Engineer: The starting design is a 77-residue minibinder against a GyrI-like domain-containing protein from Azospirillum.

Target: MIETVSYPELTAIGFMVEASREDLPAAVSAAWERLFAADSGATSFAAVSLPEENGLQRELVGFLAAKATEIPPGMVRVDLDAGRYLRLIQDGPVSAIPDGFARLHAHAEANGLKVSGIALDFGHRPGLPNGRHELHLALTPQLLALG

Starting binder: SEDEEISKEYDEFRESTRKLFEKLGKEEEFEIAVLAQSSDYEAMKKALLDLVPDSEEAREAVFDFYSWLLDIEERNR

Here is the predicted structure of the unmutated complex.
């Protein structure tokens, strides 16, 4: 079931991956290995997809944190504005996540909703290829500002 | 289906708990804690209980939410 939800401002800390679409899966896999080895103290992890720049996919693998949290070596901070999201809760393998995002995109298109290019995936755990994931597409506030 | 029913129950537990935190002025902290700890239910419980030390009703809702999450995780093992 796809729901529209509203979130406050979010802060994510983690490793940023910038890669071509072809190279992204391997680069993200390597980033997860770095993240789990980094001993950050987090036990529940997230992926944040950002709009493309210069033909490169941008994905942060990390965890949500308070704004004042110290940034571990090699990691960066991404601040996400308060906003609305489409959310899909999905239980299954990580290999099914692209299909979940495809469903979210189809829903946005069918309902005339504009997406900003930010996507969120909560529920990653070390060593678990299956699990419960909360997948999100951010809705653009630009439509509301013009209206 | 069983997956659709689980998703609906999750939304019901999360929304009922969120409303109690909202009444206490803690809805933003609730949302962040649930997202940040979404795959570590013990950590989620602890974070939520720390936010509402003086509300027996909110704390009971957190325990009910946690117990449901743990039960579903055990079924899926």
């Amino acid at each position: 079931m796809i729901e529209t939800v509203s979130y406050p401002e979010l802060t994510a800390i983690g490793f940023m991956v910038e890669a071509s679409r072809e190279d992204l899966p391997a680069a993200v896999s390597a980033a997860w290995e770095r993240l789990f080895a980094a001993d950050s103290g987090a036990t529940s992890f997230a992926a944040v997809s950002l709009p493309e720049e210069n033909g490169l996919q941008r994905e942060l693998v990390g965890f949500l944190a308070a704004k004042a949290t110290e940034i571990p070596p090699g990691m960066v901070r991404v601040d996400l504005d308060a906003g609305r999201y489409l959310r899909l809760i999905q239980d299954g393998p990580v290999s099914a996540i692209p299909d979940g995002f495809a469903r979210l995109h189809a829903h946005a298109e069918a309902n005339g909703l504009k997406v900003s290019g930010i996507a969120l995936d909560f529920g990653h755990r070390p060593g678990l290829p299956n699990g419960r994931h909360e997948l999100h597409l951010a809705l653009t506030p630009q439509l509301l500002a013009l209206g | 289906s069983e997956d659709e029913e689980i998703s609906k129950e999750y939304d019901e537990f999360r929304e009922s708990t969120r409303k109690l935190f909202e009444k206490l002025g803690k809805e933003e902290e609730f949302e962040i804690a649930v997202l940040a700890q979404s795959s570590d239910y013990e950590a989620m419980k602890k974070a939520l209980l720390d936010l509402v030390p003086d509300s027996e009703e909110a704390r009971e809702a957190v325990f009910d939410f946690y117990s449901w999450l743990l039960d579903i995780e055990e079924r899926n093992r």

How does it sit?

Analyst: Every structure and binding effect here is computed, not measured. Binder helix 1 lies across the target's strands, with Y10 against I89 and R132. On helix 2, binder L35 nestles among target Y7, L10, L64 and F122. The following loop, S38 to D40, hydrogen bonds to the target around S44 and G123, and binder E73 pairs with target R125.

Engineer: Take the variant with Q37R and D40F. Binder Q37 grazes target T43 and S44, while D40 hydrogen bonds to T43.

Analyst: The pair is predicted to be very damaging, leaving no reliable placement. Phenylalanine cannot make aspartate's side-chain hydrogen bond, which may matter, though the arginine could also contribute.

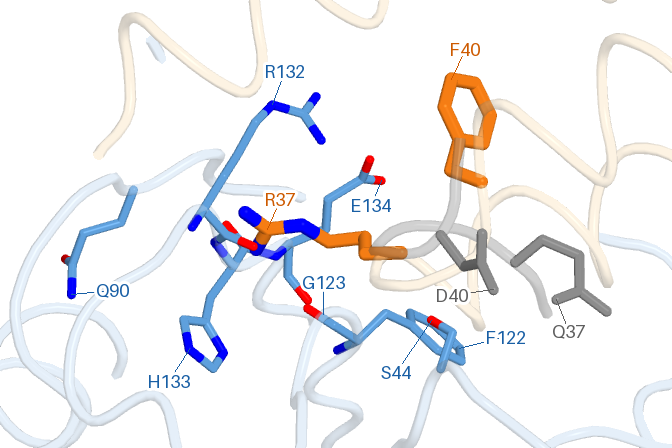
Q37R and D40F on the earlier pose near target S44, F122 and R132, with old side chains gray, new ones orange and target residues blue. In every panel, a dashed line is a polar contact in that particular model; the text follows the consensus of the predictions, so the two can differ.

Engineer: What about R14M with E28R? Binder R14 forms a salt bridge with target E134, and E28 rests against target P8.

Analyst: That is a predicted loss. The binder sits differently: M14 has no lasting contact, while R28 meets target F122 and pairs with E134. The acid seems to attract an arginine even at the cost of rearranging the interface.

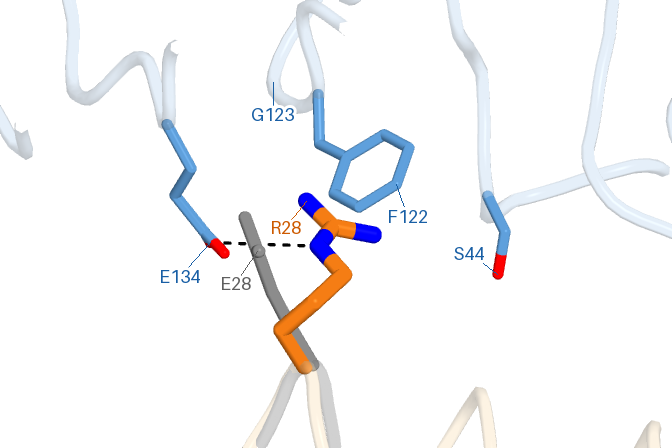
E28R near target F122 and E134, with the old binder laid onto the new pose.

Engineer: And L35P with D40Q? Binder L35 fills that hydrophobic patch, and D40 holds target T43.

Analyst: This is expected to be a much weaker binder, and its position is uncertain. Proline probably disturbs helix 2 while removing leucine's nonpolar surface, but its effect is not separable from the glutamine's.

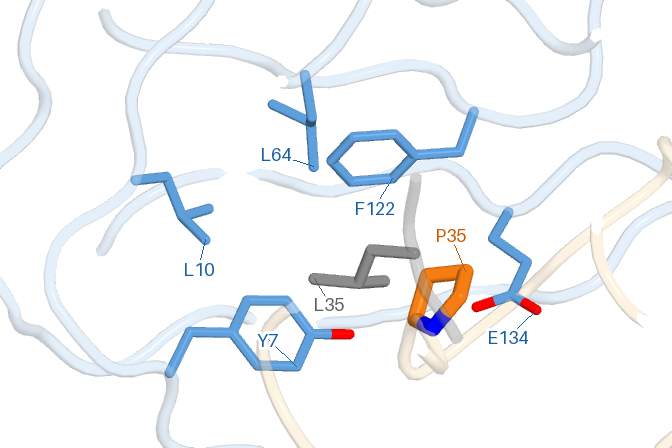
L35P on the earlier pose, among target Y7, L10, L64 and F122.

Engineer: Suppose the edits are S38R and D40N. Binder S38 hydrogen bonds with target S44 and the backbone of G123, and D40 with T43.

Analyst: It is a poorer predicted binder, docked another way. R38 hydrogen bonds to target Y7 and pairs with E134, close to the like-charged R87, while N40 only brushes R125. The new salt bridge apparently does not make up for the original loop contacts.

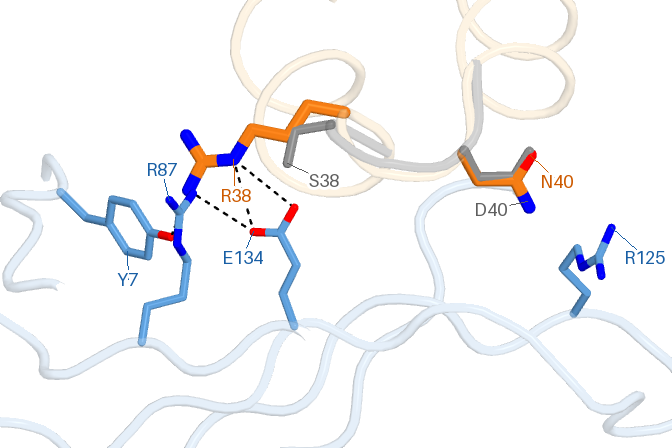
S38R and D40N near target Y7, R87, R125 and E134, with the old binder laid onto the new pose.

Engineer: How do E28M and L35H fare? Binder E28 touches target P8, and L35 the cluster around F122.

Analyst: They bring a large predicted loss, with no dependable docking. Histidine is polar and flat, so it plausibly suits that greasy patch less than leucine does. The methionine's share is unknown.

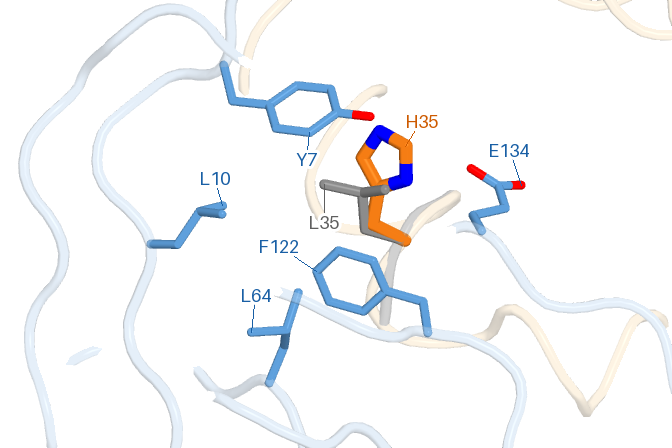
L35H on the earlier pose, beside target Y7, L10, L64 and F122.

Engineer: Consider R14N and S39N. Binder R14 pairs with target E134. S39 hydrogen bonds with S44, H124 and R125, partly through backbone atoms.

Analyst: The variant is predicted to be severely damaging, and no clear complex emerges. Asparagine lacks arginine's charge and reach, and it may be too large for the serine's close-fitting site.

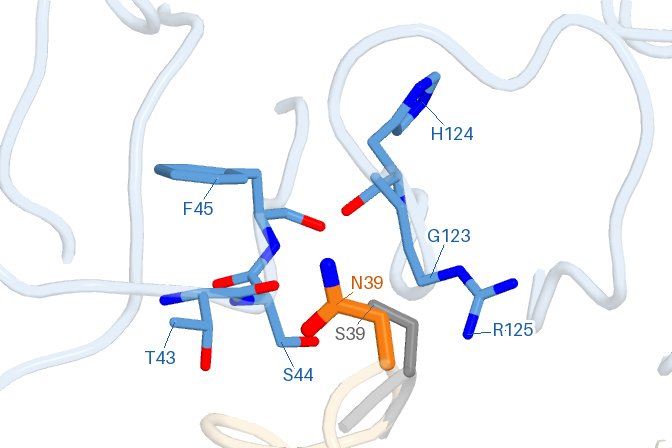
S39N on the earlier pose, near target S44, G123, H124 and R125.

Engineer: What happens with D40A and E73Y? These replace the binder acids that meet target T43 and R125, respectively.

Analyst: A far weaker binder is expected, with no trustworthy pose. Alanine cannot supply the side-chain hydrogen bond, nor tyrosine the salt bridge, so either loss could be responsible.

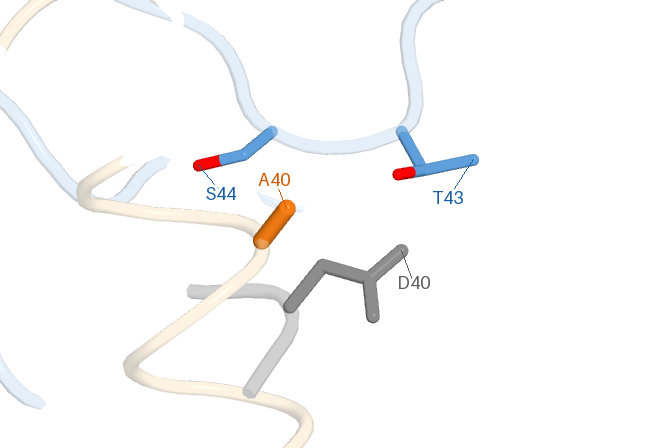
D40A on the earlier pose, beside target T43 and S44.

Engineer: And A36N with D40H? Binder A36 lies against target L64, and D40 against T43.

Analyst: The predicted loss is large, and the placement unresolved. Asparagine may crowd the end of helix 2, and histidine may not reproduce aspartate's hydrogen-bond geometry.

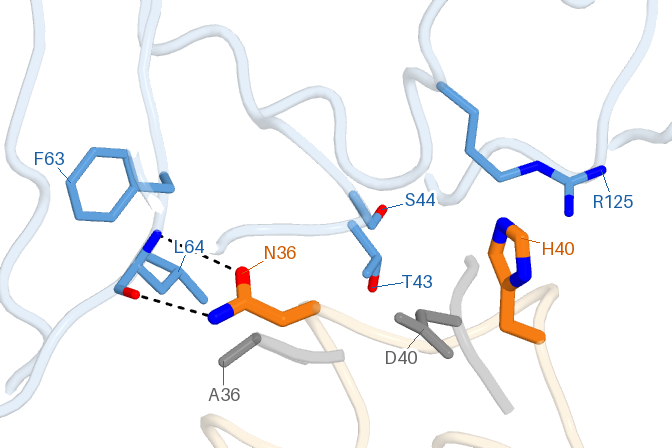
A36N and D40H near target T43, S44 and L64.

Engineer: Take D11L and A36P. Binder D11 pairs with target R87 but also sits near the acidic E3, while A36 touches L64.

Analyst: This is a far poorer predicted binder that finds no definite position. Leucine removes the repulsion from target E3 but offers R87 no polar partner, and proline probably strains the helix.

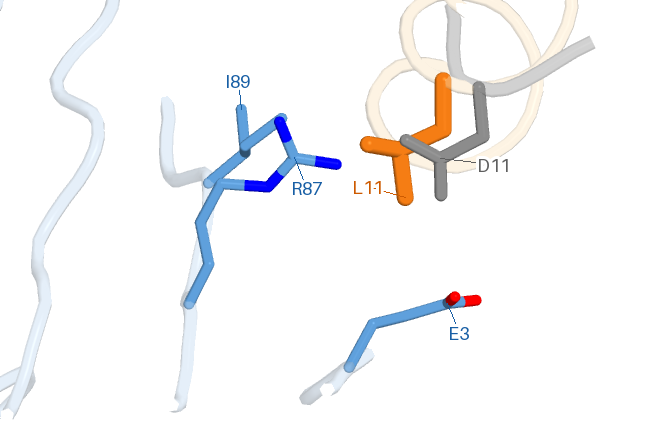
D11L near target E3, R87 and I89.

Engineer: What of A36V and S39M? Binder A36 meets target L64, and S39 tucks against G123 and R125 while bonding to S44.

Analyst: They are predicted to be highly damaging, and the docking is uncertain. Both add bulk close to the target, and methionine lacks serine's hydroxyl, so crowding or lost hydrogen bonding could explain it.

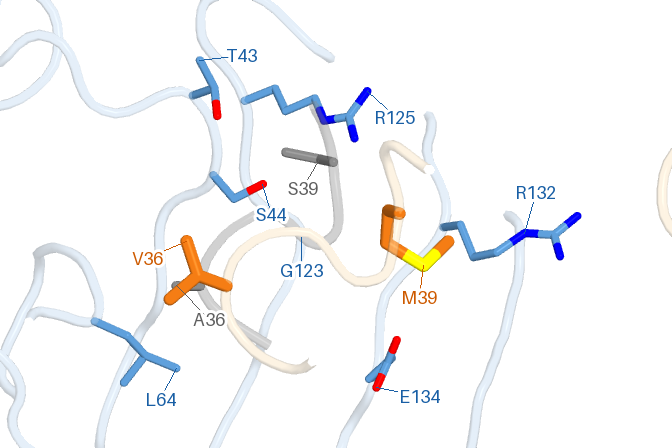
S39M and A36V near target S44, L64, G123 and R125.

Engineer: How about D11E with A36L? Again, binder D11 sits between target E3 and R87, and A36 against L64.

Analyst: The result is a large predicted loss, with a shifted pose. E11 only skims target M1 and I89. L36 still touches L64 and bonds to T43 through its backbone, but binder E28 and E31 leave target P8, and S38 loses its bond to S44. The larger side chains may push the binder out of register.

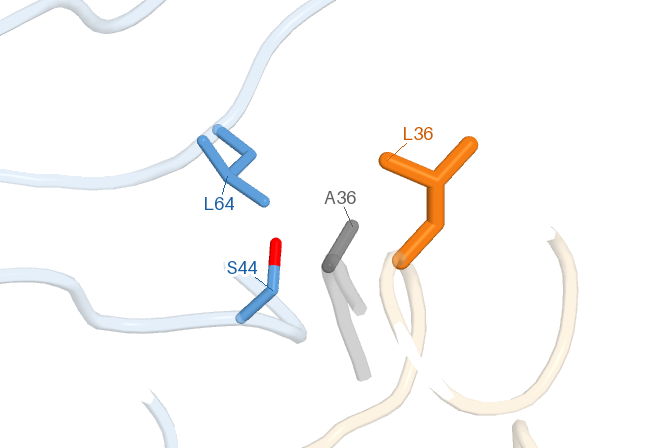
A36L beside target S44 and L64.

Engineer: And D11N with A36S, replacing the same neighbours of target E3, R87 and L64?

Analyst: That pair is predicted to be advantageous and becomes the best design so far. N11 lies against target E3 and hydrogen bonds to R87, while S36 keeps the L64 contact. Binder K8 now reaches target M1, E31 reaches Y7, and Y41 bonds to R132. A neutral amide plausibly satisfies R87 without repelling E3, and serine stays small, though neither edit is isolated.

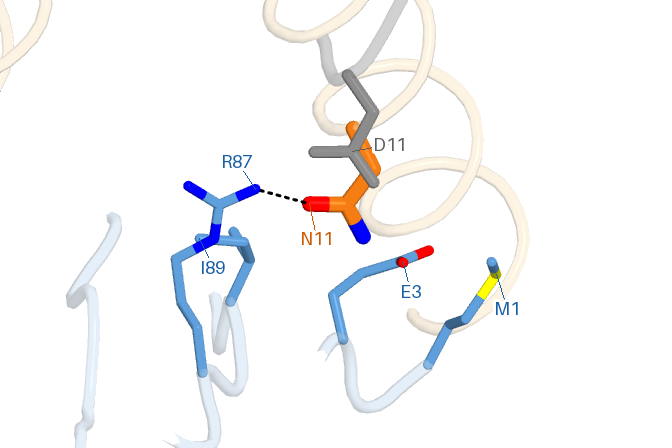
D11N near target M1, E3, R87 and I89.

Engineer: Keeping those, what do E29D and Q37F do? Binder E29 has no lasting target contact, and Q37 just grazes T43 and S44.

Analyst: They give a predicted gain, so the best design so far now carries both. D29 stays clear of the target, and F37 only brushes S44. Binder S38 gains contact with target F122, while S36 loses L64. These contacts do not readily explain the gain.

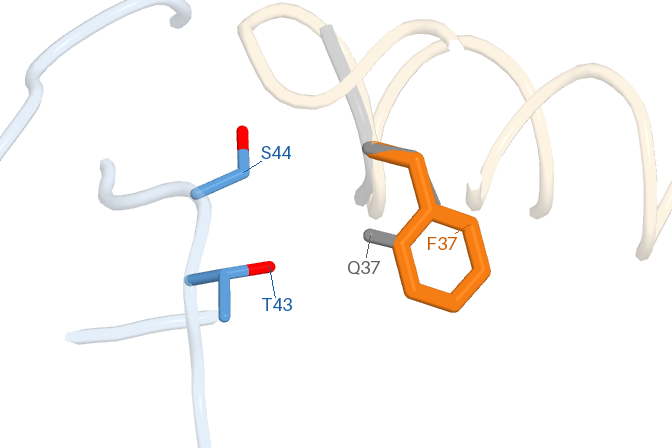
Q37F beside target T43 and S44.

Engineer: From there, consider N11D and F37L. Binder N11 meets target E3 and R87, and F37 lightly touches S44.

Analyst: This is expected to be a much weaker binder. The pose shifts, D11 pairs with target R132, L37 makes no lasting contact, and binder Y10 loses I89 and E134. The restored charge may draw helix 1 out of place, although the leucine could contribute.

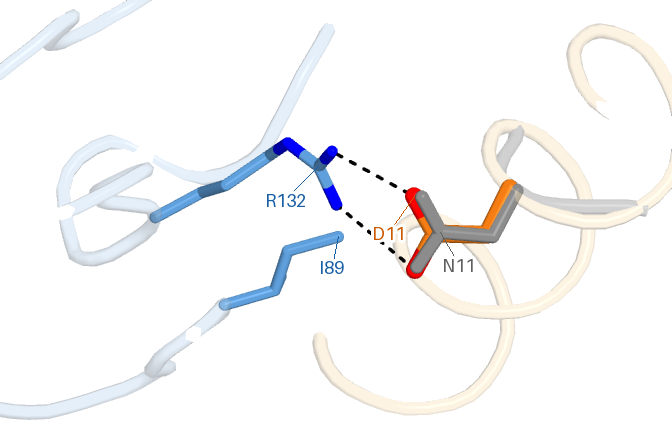
N11D near target I89 and R132, with the old binder laid onto the new pose.

Engineer: What about E28A and E31Y? Both binder glutamates touch target P8, and E31 also meets Y7.

Analyst: A large loss is predicted. Y31 keeps both neighbours, but A28 loses contact and the binder slides. Its I32 trades target P8 for L64 and A65, E4 reaches M1, N11 leaves E3, and R14 no longer rests on R87. The glutamates may help position helix 2 along P8.

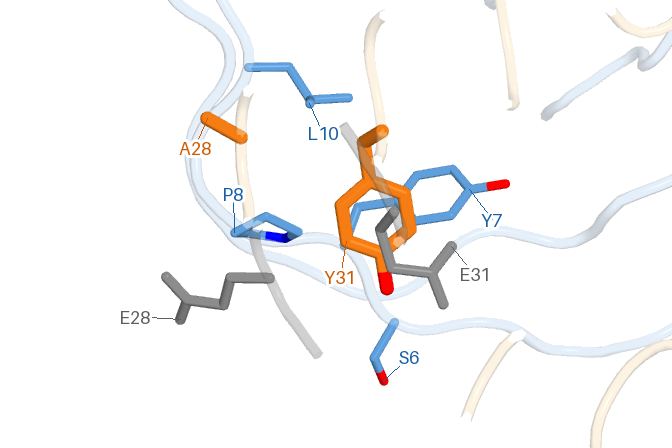
E31Y and E28A near target S6, Y7, P8 and L10.

Engineer: And Y41R with N76Q? Binder Y41 hydrogen bonds to target R132, and N76 to target D91.

Analyst: The variant is a far poorer predicted binder, without a credible placement. Arginine would put a positive charge near R132, and glutamine's extra length may misplace the amide.

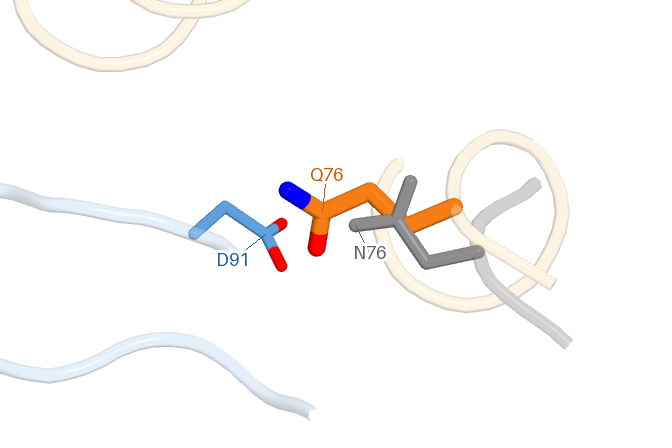
N76Q on the earlier pose, beside target D91.

Engineer: Take Y10D and L69P. Binder Y10 lies against target I89, R132 and E134 and hydrogen bonds to E134. L69 skims R132.

Analyst: These are predicted to be very damaging, leaving the pose undetermined. Aspartate removes the ring and puts an acid near E134, while proline probably disrupts helix 4.

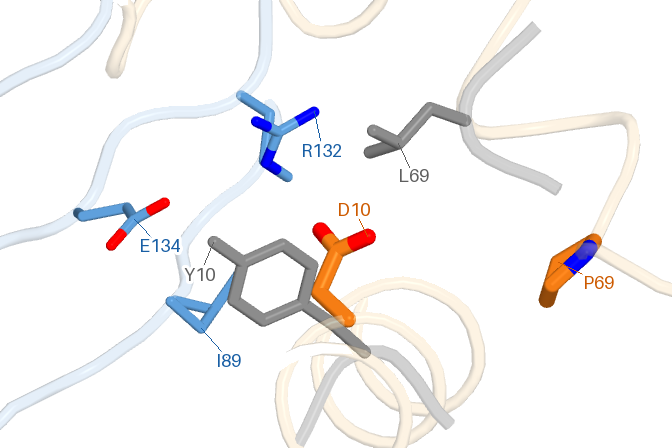
Y10D and L69P on the earlier pose, near target I89, R132 and E134.

Engineer: How do E31L and S38D fare? Binder E31 touches target Y7 and P8. S38 touches F122 and bonds to S44 through its backbone.

Analyst: They amount to a large predicted loss. L31 keeps its neighbours and D38 bonds to S44, but the pose shifts. Binder E27 reaches target P8 and S36 bonds to T43, while Y10, N11 and R14 lose their close contact with E134, E3 and R87, respectively. A charged residue in the loop may unseat helix 1, though leucine's part is unknown.

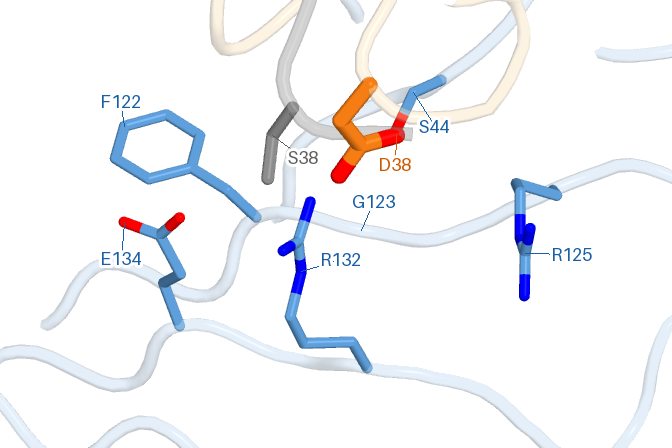
S38D near target S44, F122, G123 and R125.

Engineer: Which design is best overall?

Analyst: The one carrying D11N, E29D, A36S and Q37F. It is expected to be a much stronger binder than the start, and its modelled interface is confident.

Final binder: SEDEEISKEYNEFRESTRKLFEKLGKEEDFEIAVLSFSSDYEAMKKALLDLVPDSEEAREAVFDFYSWLLDIEERNR

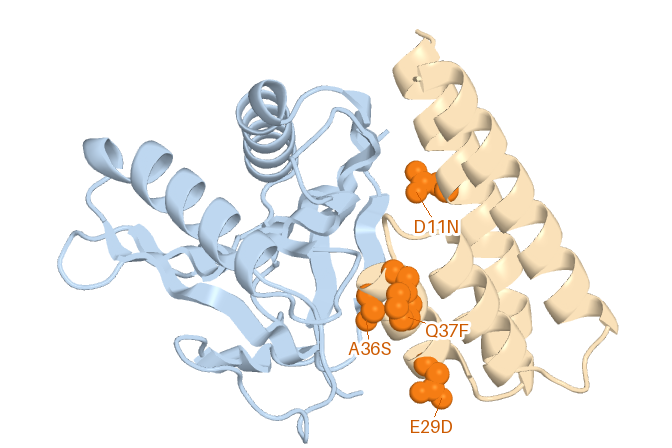
The final complex, with the target pale blue, the binder pale orange and the side chains that differ from the start as orange spheres.

Engineer: So what does this target want from a binder?

Analyst: The edits come in pairs, so individual preferences are inferences. On binder helix 1, the predictions favor tyrosine at 10 against target I89 and E134, a neutral amide at 11 between E3 and R87, and arginine at 14 for E134. On helix 2, they favor glutamates at 28 and 31 and isoleucine at 32 along target P8, leucine at 35 in the hydrophobic patch, and a small residue at 36. Phenylalanine fits at 37, with little contact.

The binder's loop seems best left as S38, S39 and D40, whose compact polar side chains suit target T43, S44 and the stretch from F122 to R125. Binder Y41, E73 and N76 supply polar partners for target R132, R125 and D91. The predictions argue against proline in the helices, added bulk at 36, 38 or 39, replacing D40, and new salt bridges that come at the expense of this pose.